# Tuning a minibinder against the lipoprotein Blc

The target is Blc, an outer membrane lipoprotein of the lipocalin family, here from Chlorobiaceae. Its binding site is a set of strands and adjoining loops, where hydrophobic side chains lie among many arginines and lysines.

Target sequence: MFRKLIRKYFHPTGPETVPEVDVMKYCGTWYEIASIPSKQQRGCASTKAEYTLDAAKGKVMVRNSCKRNGREKSIRATAVPVEGSGNAKLIVTFFRYIKADYWVIGLAEDYSWALVSNPSATRCWVLSRTPYMDDATYRQLLEQLRLKGINTDELVKTVQA

Starting binder, 92 residues: DDEAIEQIAEVLNDPDGFDEYMEYLADVESKEQREELKKAFKELPKEKLSEEKKKILKKFLKSEKLIKAFALGAALAAWAYFGFDFYVDENN

A model of the two together, with the target as the first chain:
Amino acid sequence: MFRKLIRKYFHPTGPETVPEVDVMKYCGTWYEIASIPSKQQRGCASTKAEYTLDAAKGKVMVRNSCKRNGREKSIRATAVPVEGSGNAKLIVTFFRYIKADYWVIGLAEDYSWALVSNPSATRCWVLSRTPYMDDATYRQLLEQLRLKGINTDELVKTVQA
Amino acid sequence: DDEAIEQIAEVLNDPDGFDEYMEYLADVESKEQREELKKAFKELPKEKLSEEKKKILKKFLKSEKLIKAFALGAALAAWAYFGFDFYVDENN
């Protein structure tokens, strides 16, 4: 019997996640301030995510959107917290079969900003409740990311309209 | 699986996503099947996520293998804008 449930085999050096996330407080709108893009990633502006708790199904409904050439691009998913992670590690599922790991590696006490990465720390998102972030806060977050092992030279500011 | 098919239909309703998805299909499906799909979605209102589009996709996507291949193609087309680090969970 052959299985392909192999998740990059081991992530012993992945960034430490926050100890706990209150999922209800984490829901709502997050604007992308900056990200480390994939090699295949196309330019898009006004990138944001909307998270809605579906308590009946025990999962978070996800809708990401952005704009390119005057047109909205969007994708829907569901996210389920990993047991024992304090809700700081989530598995996001697209189209039933396609998954991504979502690790909250930084979170403001008032939930005004969040830092997210994949386990290997090759992808990163700087998120805010508003489409703007002041320079002092952003520079502080860059330093936090650098200390967590994120290659901050690869972060690209997102155009927010 | 109606949820996956519905999400695929949403990608196909996006004119930019449609072109990218059709480029992916060039490596996966026959030219005849791609032209049949293009014709069906060209003739339907672009603003309508219709049951007719879902019905066409269900007819076209009859096996779990084909549904997985199309789901991967649709995720890659949409992923081009959001940068998720995707993997496939083959655990049943």

The binder meets this site mainly through helix 1, helix 5 and the C-terminal loop that follows. All structures and binding effects here come from computation, not from measurement.

## Step 1: A4Q/E64H/A75S

In binder helix 5, Glu64 hydrogen-bonds to target Tyr97, and Ala75 rests against target Phe95 and Ile98. Ala4, in binder helix 1, has no consistent partner.

Judged against the starting design, A4Q/E64H/A75S confers diminished predicted binding. The variant cannot be placed reliably on the target. A polar serine may suit that hydrophobic patch poorly, but any of the three mutations could be responsible.

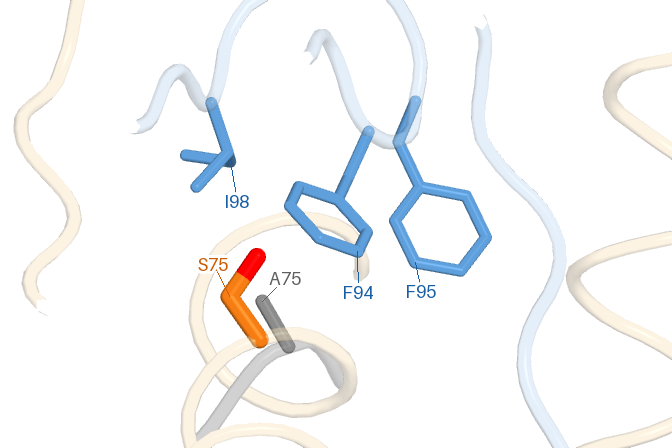
A75S beside target Phe94, Phe95 and Ile98, with the old side chain gray, the new one orange and target residues blue. Dashes in these pictures mark polar contacts in a single prediction; only those that persist from model to model count as bonds in the text.

## Step 2: G83S/Y87W/D89E

All three sit in the binder's C-terminal loop. Gly83 makes a backbone hydrogen bond to target Arg123, and Asp89 touches target Lys99. Binder Tyr87 contacts the target's Arg7 and Lys99 through Asp101, hydrogen-bonding to Asp101 and the Lys99 backbone.

Relative to the current lead, still the starting design, the trio seems to disfavor complex formation in the model. No dependable bound structure emerges. Possibly the loop cannot absorb the added bulk.

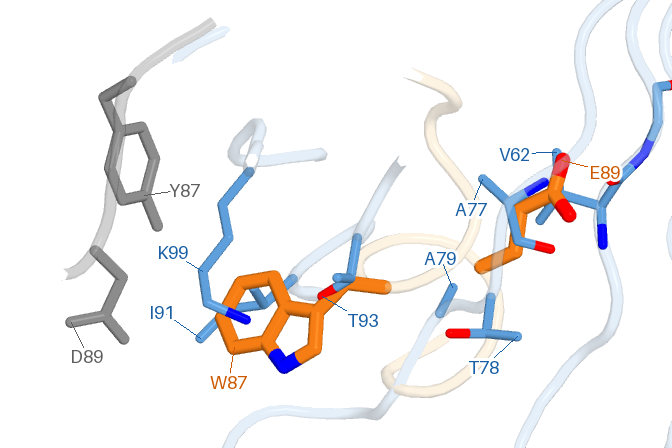
Y87W and D89E laid onto the earlier pose, near target Arg63, Ile91, Thr93 and Lys99.

## Step 3: A80S

Binder Ala80, just past helix 5, lies against target Arg42, and their backbones share a hydrogen bond.

Adding A80S should leave predicted binding about the same, so the lead stands. Serine keeps both interactions, probably because a backbone bond is indifferent to such a small side-chain change.

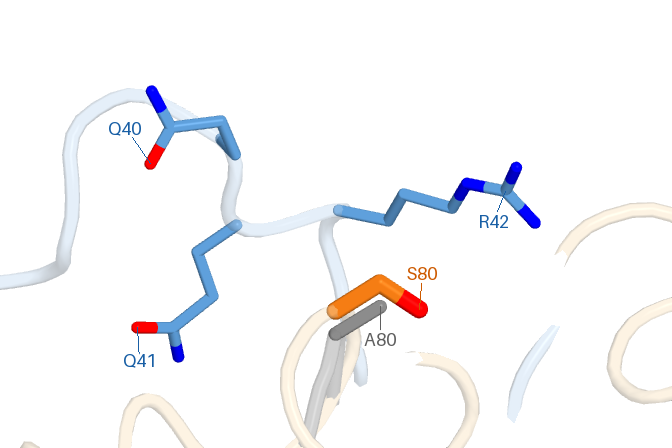
A80S with target Gln40, Gln41 and Arg42.

## Step 4: A75I/F86D/D89E

Binder Ala75 touches target Phe95 and Ile98, binder Phe86 covers target Phe94 and Ile98, and binder Asp89 meets target Lys99.

My guess from the prediction is that A75I/F86D/D89E weakens binding. The modelled complex is too uncertain to read contacts from. Putting a carboxylate against hydrophobic side chains is a plausible cost, although F86D is not tested alone.

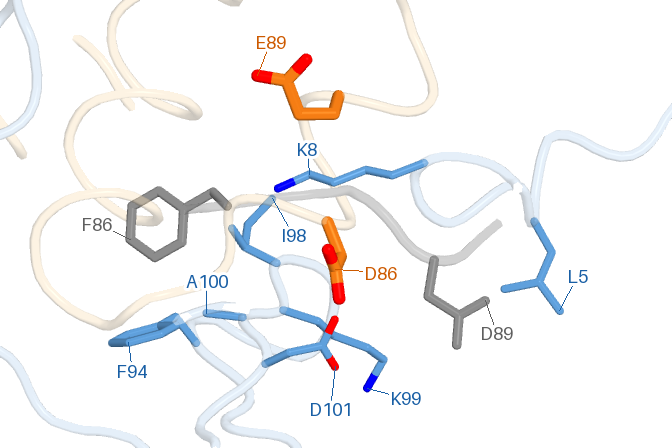
F86D and D89E laid onto the earlier pose, near target Phe94, Ile98 and Lys99.

## Step 5: F84D/N91W

In the binder's C-terminal loop, Phe84 nestles against target Asn64, Phe94 and Ala100, while binder Asn91 makes no lasting contact.

Against the current lead, F84D/N91W is predicted to give a poorer binder, with no well-defined placement. I suspect the aspartate, which gives up aromatic packing and is costly to shield from water, but the tryptophan may contribute.

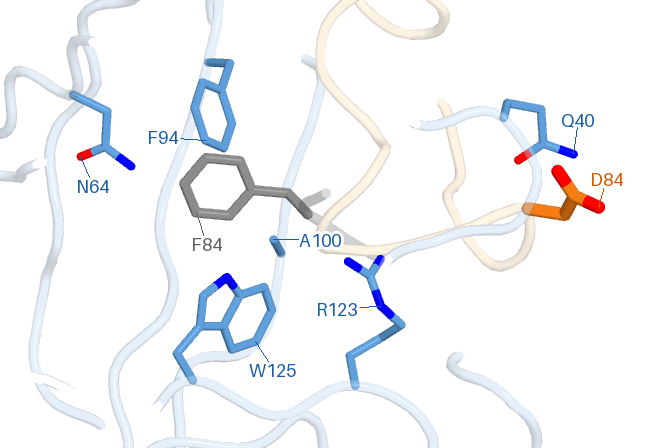
F84D laid onto the earlier pose, among target Asn64, Phe94, Ala100 and Trp125.

## Step 6: F86V

This mutation shrinks the binder loop residue that covers target Phe94 and Ile98.

Judged against the current lead, F86V confers improved predicted binding, and it is carried forward. Valine reaches the same two residues, suggesting that a smaller hydrophobic group suffices. Elsewhere, binder Glu10 gains a hydrogen bond to target Ser74, and binder Leu61 and Phe70 meet target Phe95, while some other packing is lost. The benefit may come from this resettling.

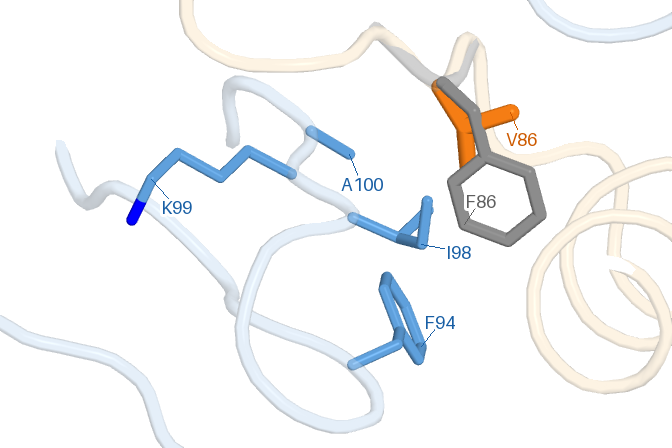
F86V with target Phe94, Ile98, Lys99 and Ala100.

## Step 7: A80P/F82Y/V86F

Binder Ala80 pairs with the backbone of target Arg42, and binder Val86 touches target Phe94 and Ile98. Between them, Phe82 lies against the target's Thr47, Asn64, Ser65, Cys66, Ser74 and Ile75, with a backbone hydrogen bond to target Trp125.

Relative to the current lead, this combination is predicted to disfavor complex formation. The binder shifts, and its Pro80 touches Arg42 without the hydrogen bond. Its Tyr82 contacts only Asn64 and Trp125, while its Phe86 keeps the usual partners. The loosened hold at positions 80 and 82 is the likely cost.

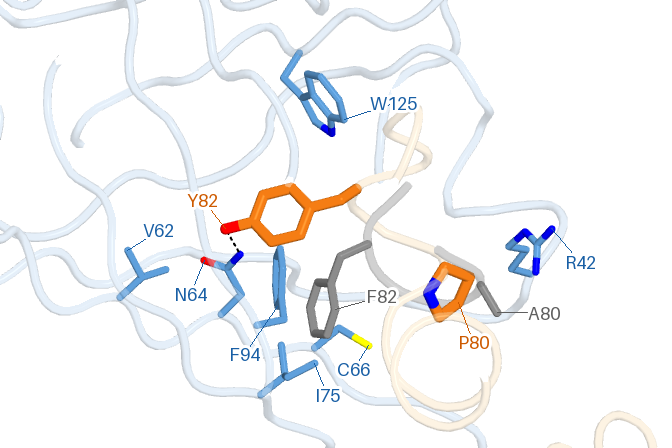
F82Y and A80P with target Arg42, Asn64 and Trp125.

## Step 8: A80P/F82Y

Here the binder keeps Val86 and changes only Ala80, at target Arg42, and Phe82, on the target strands carrying Asn64 and Ile75.

Adding A80P/F82Y is expected to make binding much weaker. No trustworthy complex is obtained. The drop exceeds that of step 7, which hints that binder Phe86 cushions this pair.

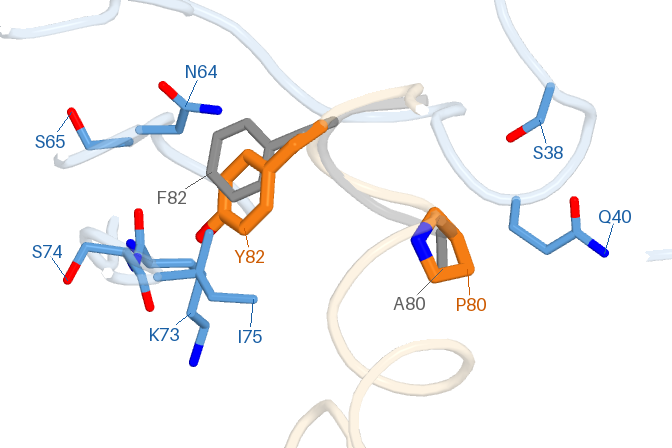
F82Y and A80P with target Gln40, Asn64, Lys73 and Ile75.

## Step 9: F82Y

Alone, this mutation adds a hydroxyl to the binder ring lying against target Thr47, Asn64 through Cys66, Ser74 and Ile75.

My reading of the prediction is that F82Y greatly weakens binding. The binder's position becomes uncertain. In this background, the hydroxyl may lack room or a hydrogen-bond partner.

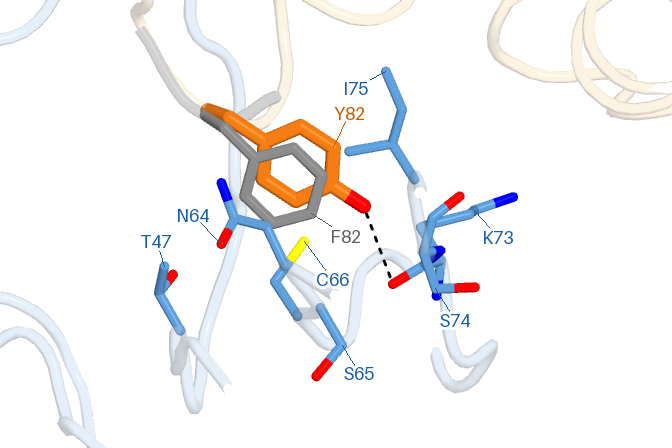
F82Y with target Thr47, Asn64, Cys66 and Ile75.

## Step 10: L72I/F82Y/V86F

Leu72, in binder helix 5, touches target Phe2 in the current lead. Binder Phe82 lies across the target's strands, and binder Val86 meets target Phe94 and Ile98.

Against the current lead, L72I/F82Y/V86F is predicted to yield a poorer binder. The new Ile72 only grazes target Ile98, and Phe86 keeps valine's partners. Binder Tyr82 hydrogen-bonds to the target's Lys73 backbone but loses Thr47, Ser74 and Trp125. The contacts gained in step 6 also disappear, and these losses may outweigh the new bonds.

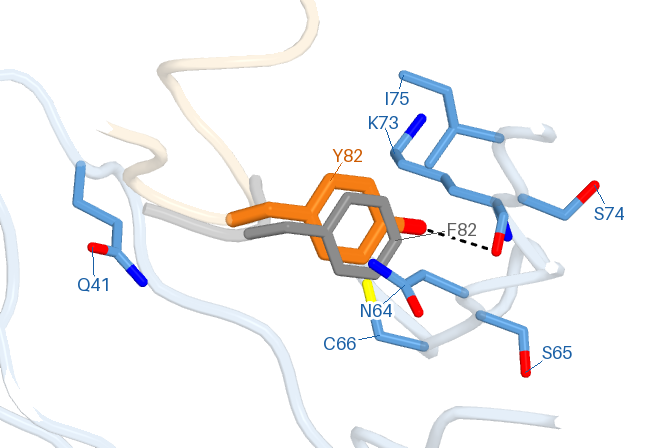
F82Y with target Asn64, Cys66, Lys73 and Ile75.

## Step 11: A80P

Proline alone now replaces binder Ala80, the backbone partner of target Arg42.

Judged against the current lead, A80P confers diminished binding in the model. The binder shifts, and its Pro80 has no persistent target contact. Proline restricts backbone geometry, which in this sequence may steer the loop away from Arg42.

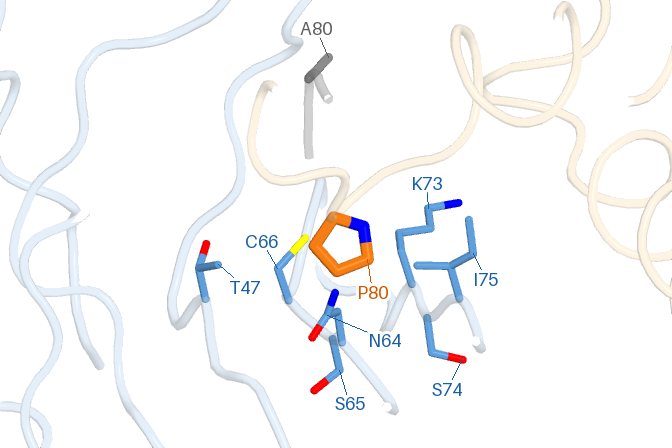
A80P with the old binder laid onto the new pose, near target Asn64, Cys66 and Ile75.

## Step 12: L72I/A80P/V86F

The binder residues replaced are Leu72, which touches target Phe2, Ala80, bonded to target Arg42, and Val86, against target Phe94 and Ile98.

Relative to the current lead, L72I/A80P/V86F seems to favor complex formation in the model. It becomes the lead, undoing F86V. Binder Pro80 now keeps both the packing and the backbone bond with Arg42, Ile72 brushes target Ile98, and Phe86 covers the same pair as valine. The binder's Asp1 and Ala4 also gain contacts with target Arg96.

Since A80P alone is unfavorable, its companions apparently help the loop accommodate it, though no single mutation can take the credit.

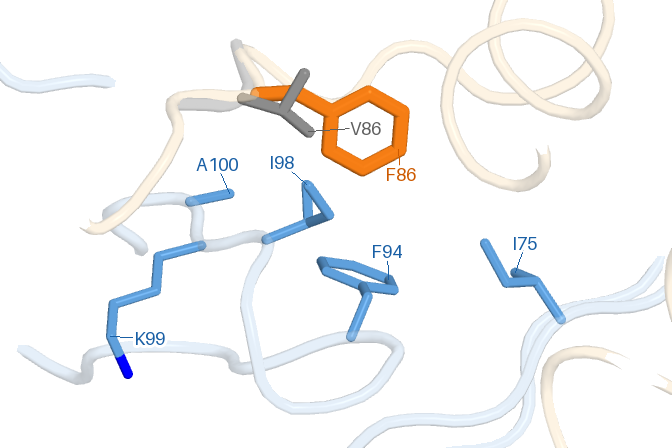
V86F with target Ile75, Phe94 and Ile98.

## Step 13: F82Y/F84A

Binder Phe82 now spans target Asn64 through Cys66 and Lys73 through Ile75. Binder Phe84 sits against target Asn64, Phe94 and Ala100.

Adding F82Y/F84A should make binding far weaker, by the computation. There is no reliable structure to inspect. Alanine probably leaves a hydrophobic gap, but F82Y has already done badly alone, so the blame cannot be divided.

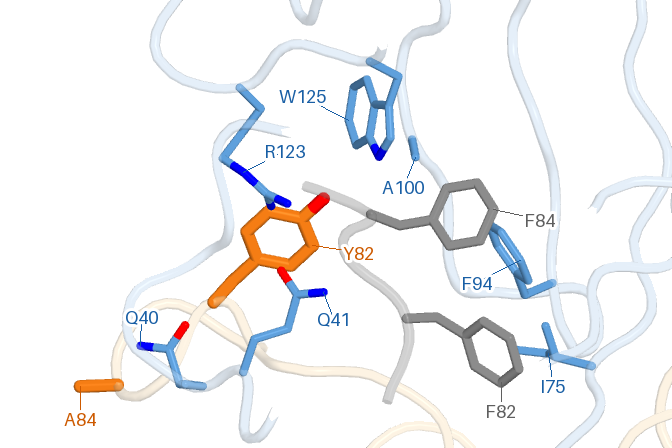
F82Y and F84A laid onto the earlier pose, near target Ile75, Phe94, Ala100 and Trp125.

## Step 14: E29L

Glu29 lies in a binder loop and has no regular contact with the target.

My guess, following the model, is that E29L strengthens binding, and it joins the lead. Leucine makes no regular contact either. Binder Glu6 gains a salt bridge to target Arg76, while binder Glu20 loses one to target Arg42. These contacts do not explain the improvement.

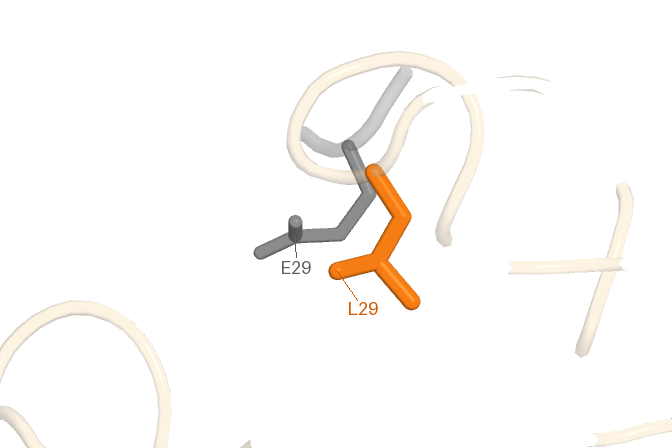
E29L, with no target residue close enough to draw.

## Step 15: Y87P

Binder Tyr87 contacts the target's Arg7, Tyr9, Lys99, Ala100 and Asp101. It hydrogen-bonds to Asp101 and pairs backbone to backbone with Lys99.

Against the current lead, Y87P is predicted to make a poorer binder. Proline only skims Lys99, and both hydrogen bonds vanish. That fits a residue with neither a backbone NH nor tyrosine's reach.

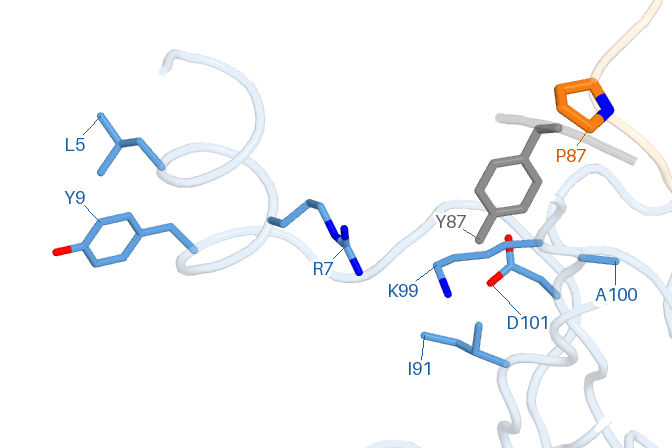
Y87P with target Arg7, Tyr9, Lys99 and Asp101.

## Step 16: F82L/Y87P

This step replaces two binder rings: Phe82, on the target strands around Asn64 and Ile75, and Tyr87, along target Lys99 through Asp101.

Judged against the current lead, F82L/Y87P confers sharply diminished predicted binding. Binder Pro87 again hardly reaches Lys99. Binder Leu82 touches target Ile75 and Phe94 and makes a backbone hydrogen bond to target Asn64, but the binder moves and its Pro80 loses the bond to target Arg42. The larger drop than in step 15 suggests that leucine cannot seat the loop as a flat ring does.

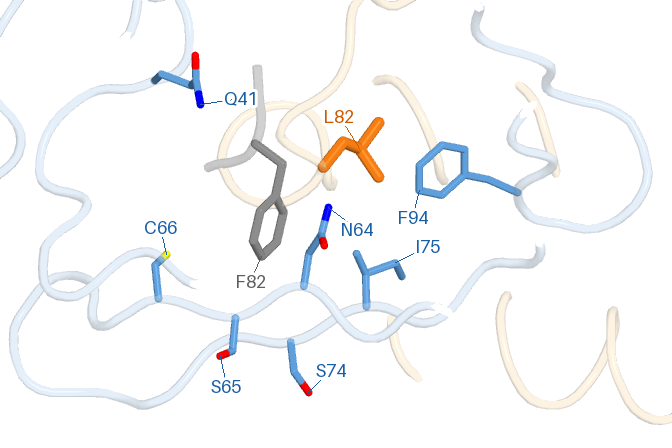
F82L with target Asn64, Ile75 and Phe94.

## Step 17: Y87V

Valine now replaces binder Tyr87, which bonds to target Lys99 and Asp101 and also touches target Arg7, Tyr9 and Ala100.

Relative to the current lead, Y87V seems to disfavor the modelled complex. Valine retains Arg7 and Lys99, including the backbone bond, but loses Tyr9, Ala100 and Asp101. Backbone pairing therefore appears insufficient without tyrosine's side chain.

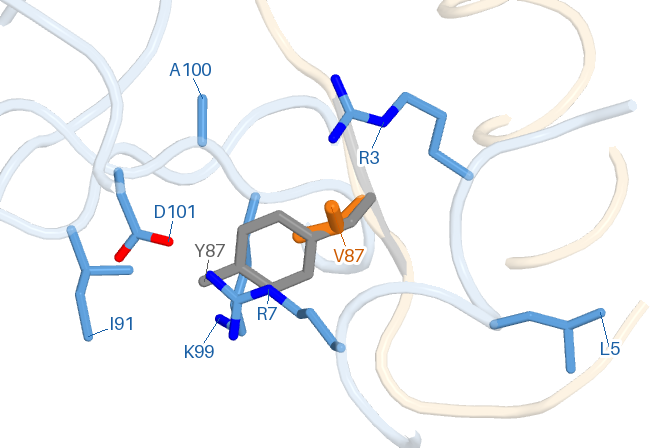
Y87V with target Arg7, Lys99, Ala100 and Asp101.

## Step 18: W79S/F82Y

Trp79, at the end of binder helix 5, leans on target Leu5 and Gln40. Binder Phe82 covers target Asn64 through Cys66 and Lys73 through Ile75.

Adding W79S/F82Y is expected to make binding tighter, and both mutations are kept. Binder Ser79 has no stable target contact. Binder Tyr82 lies against target Asn64 and Lys73 through Ile75, hydrogen-bonding to the Ser74 backbone. New salt bridges join binder Glu3 to target Arg76 and binder Asp16 to target Arg68.

Every earlier Tyr82 variant retains Trp79 and fares worse than its lead, so removing that bulk may let tyrosine settle. W79S is never tested alone, however, and the background has changed too.

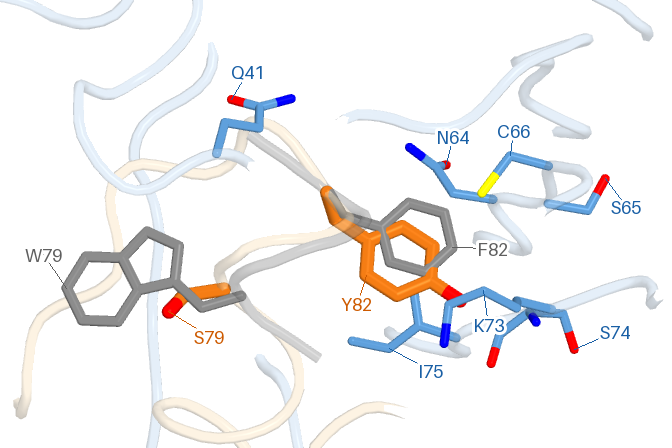
F82Y and W79S with target Asn64, Lys73, Ser74 and Ile75.

## The resulting design and what Blc wants

The best design is the one from step 18. It carries E29L/L72I/W79S/A80P/F82Y and is predicted to bind far better than the start.

Final sequence: DDEAIEQIAEVLNDPDGFDEYMEYLADVLSKEQREELKKAFKELPKEKLSEEKKKILKKFLKSEKLIKAFAIGAALAASPYYGFDFYVDENN

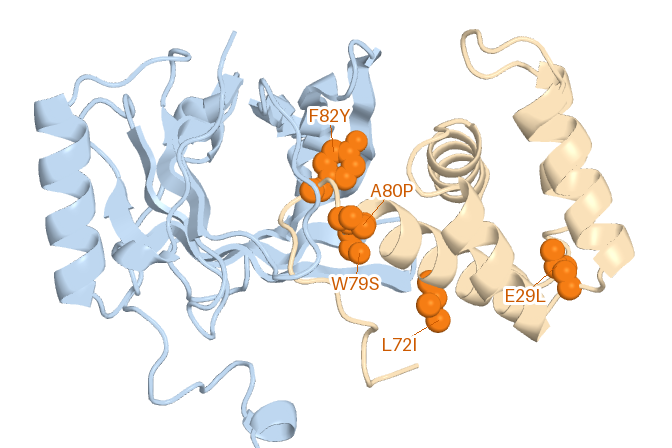
The whole final complex, with the target pale blue, the binder pale orange and side chains that differ from the start as orange spheres.

The predictions favor an interface carried by binder loop positions 80 to 87. Position 80 pairs with the backbone of target Arg42, accepting alanine, serine or, in a suitable background, proline. Position 82 prefers an aromatic ring against target Asn64 and Ile75. Phenylalanine looks worth keeping at 84, while 86 can cover target Phe94 and Ile98 with phenylalanine or valine. At 87, tyrosine supplies both backbone pairing with target Lys99 and a hydrogen bond to target Asp101.

Around that loop, the final model places nonpolar residues from binder helices 1 and 5 against target Phe95, Tyr97 and Ile98. Acidic binder residues meet the target's Arg68, Arg71, Lys73 and Arg76.

The predictions disfavor proline or valine at binder position 87, and leucine at 82 at least alongside Pro87. Variants with aspartate at 84 or 86, alanine at 84, or a replacement for Ala75 also fare poorly, though always with other mutations present. Avoid assuming that Pro80 or Tyr82 will transfer alone: each is predicted to hurt as a single mutation, and is favored only as part of a combination.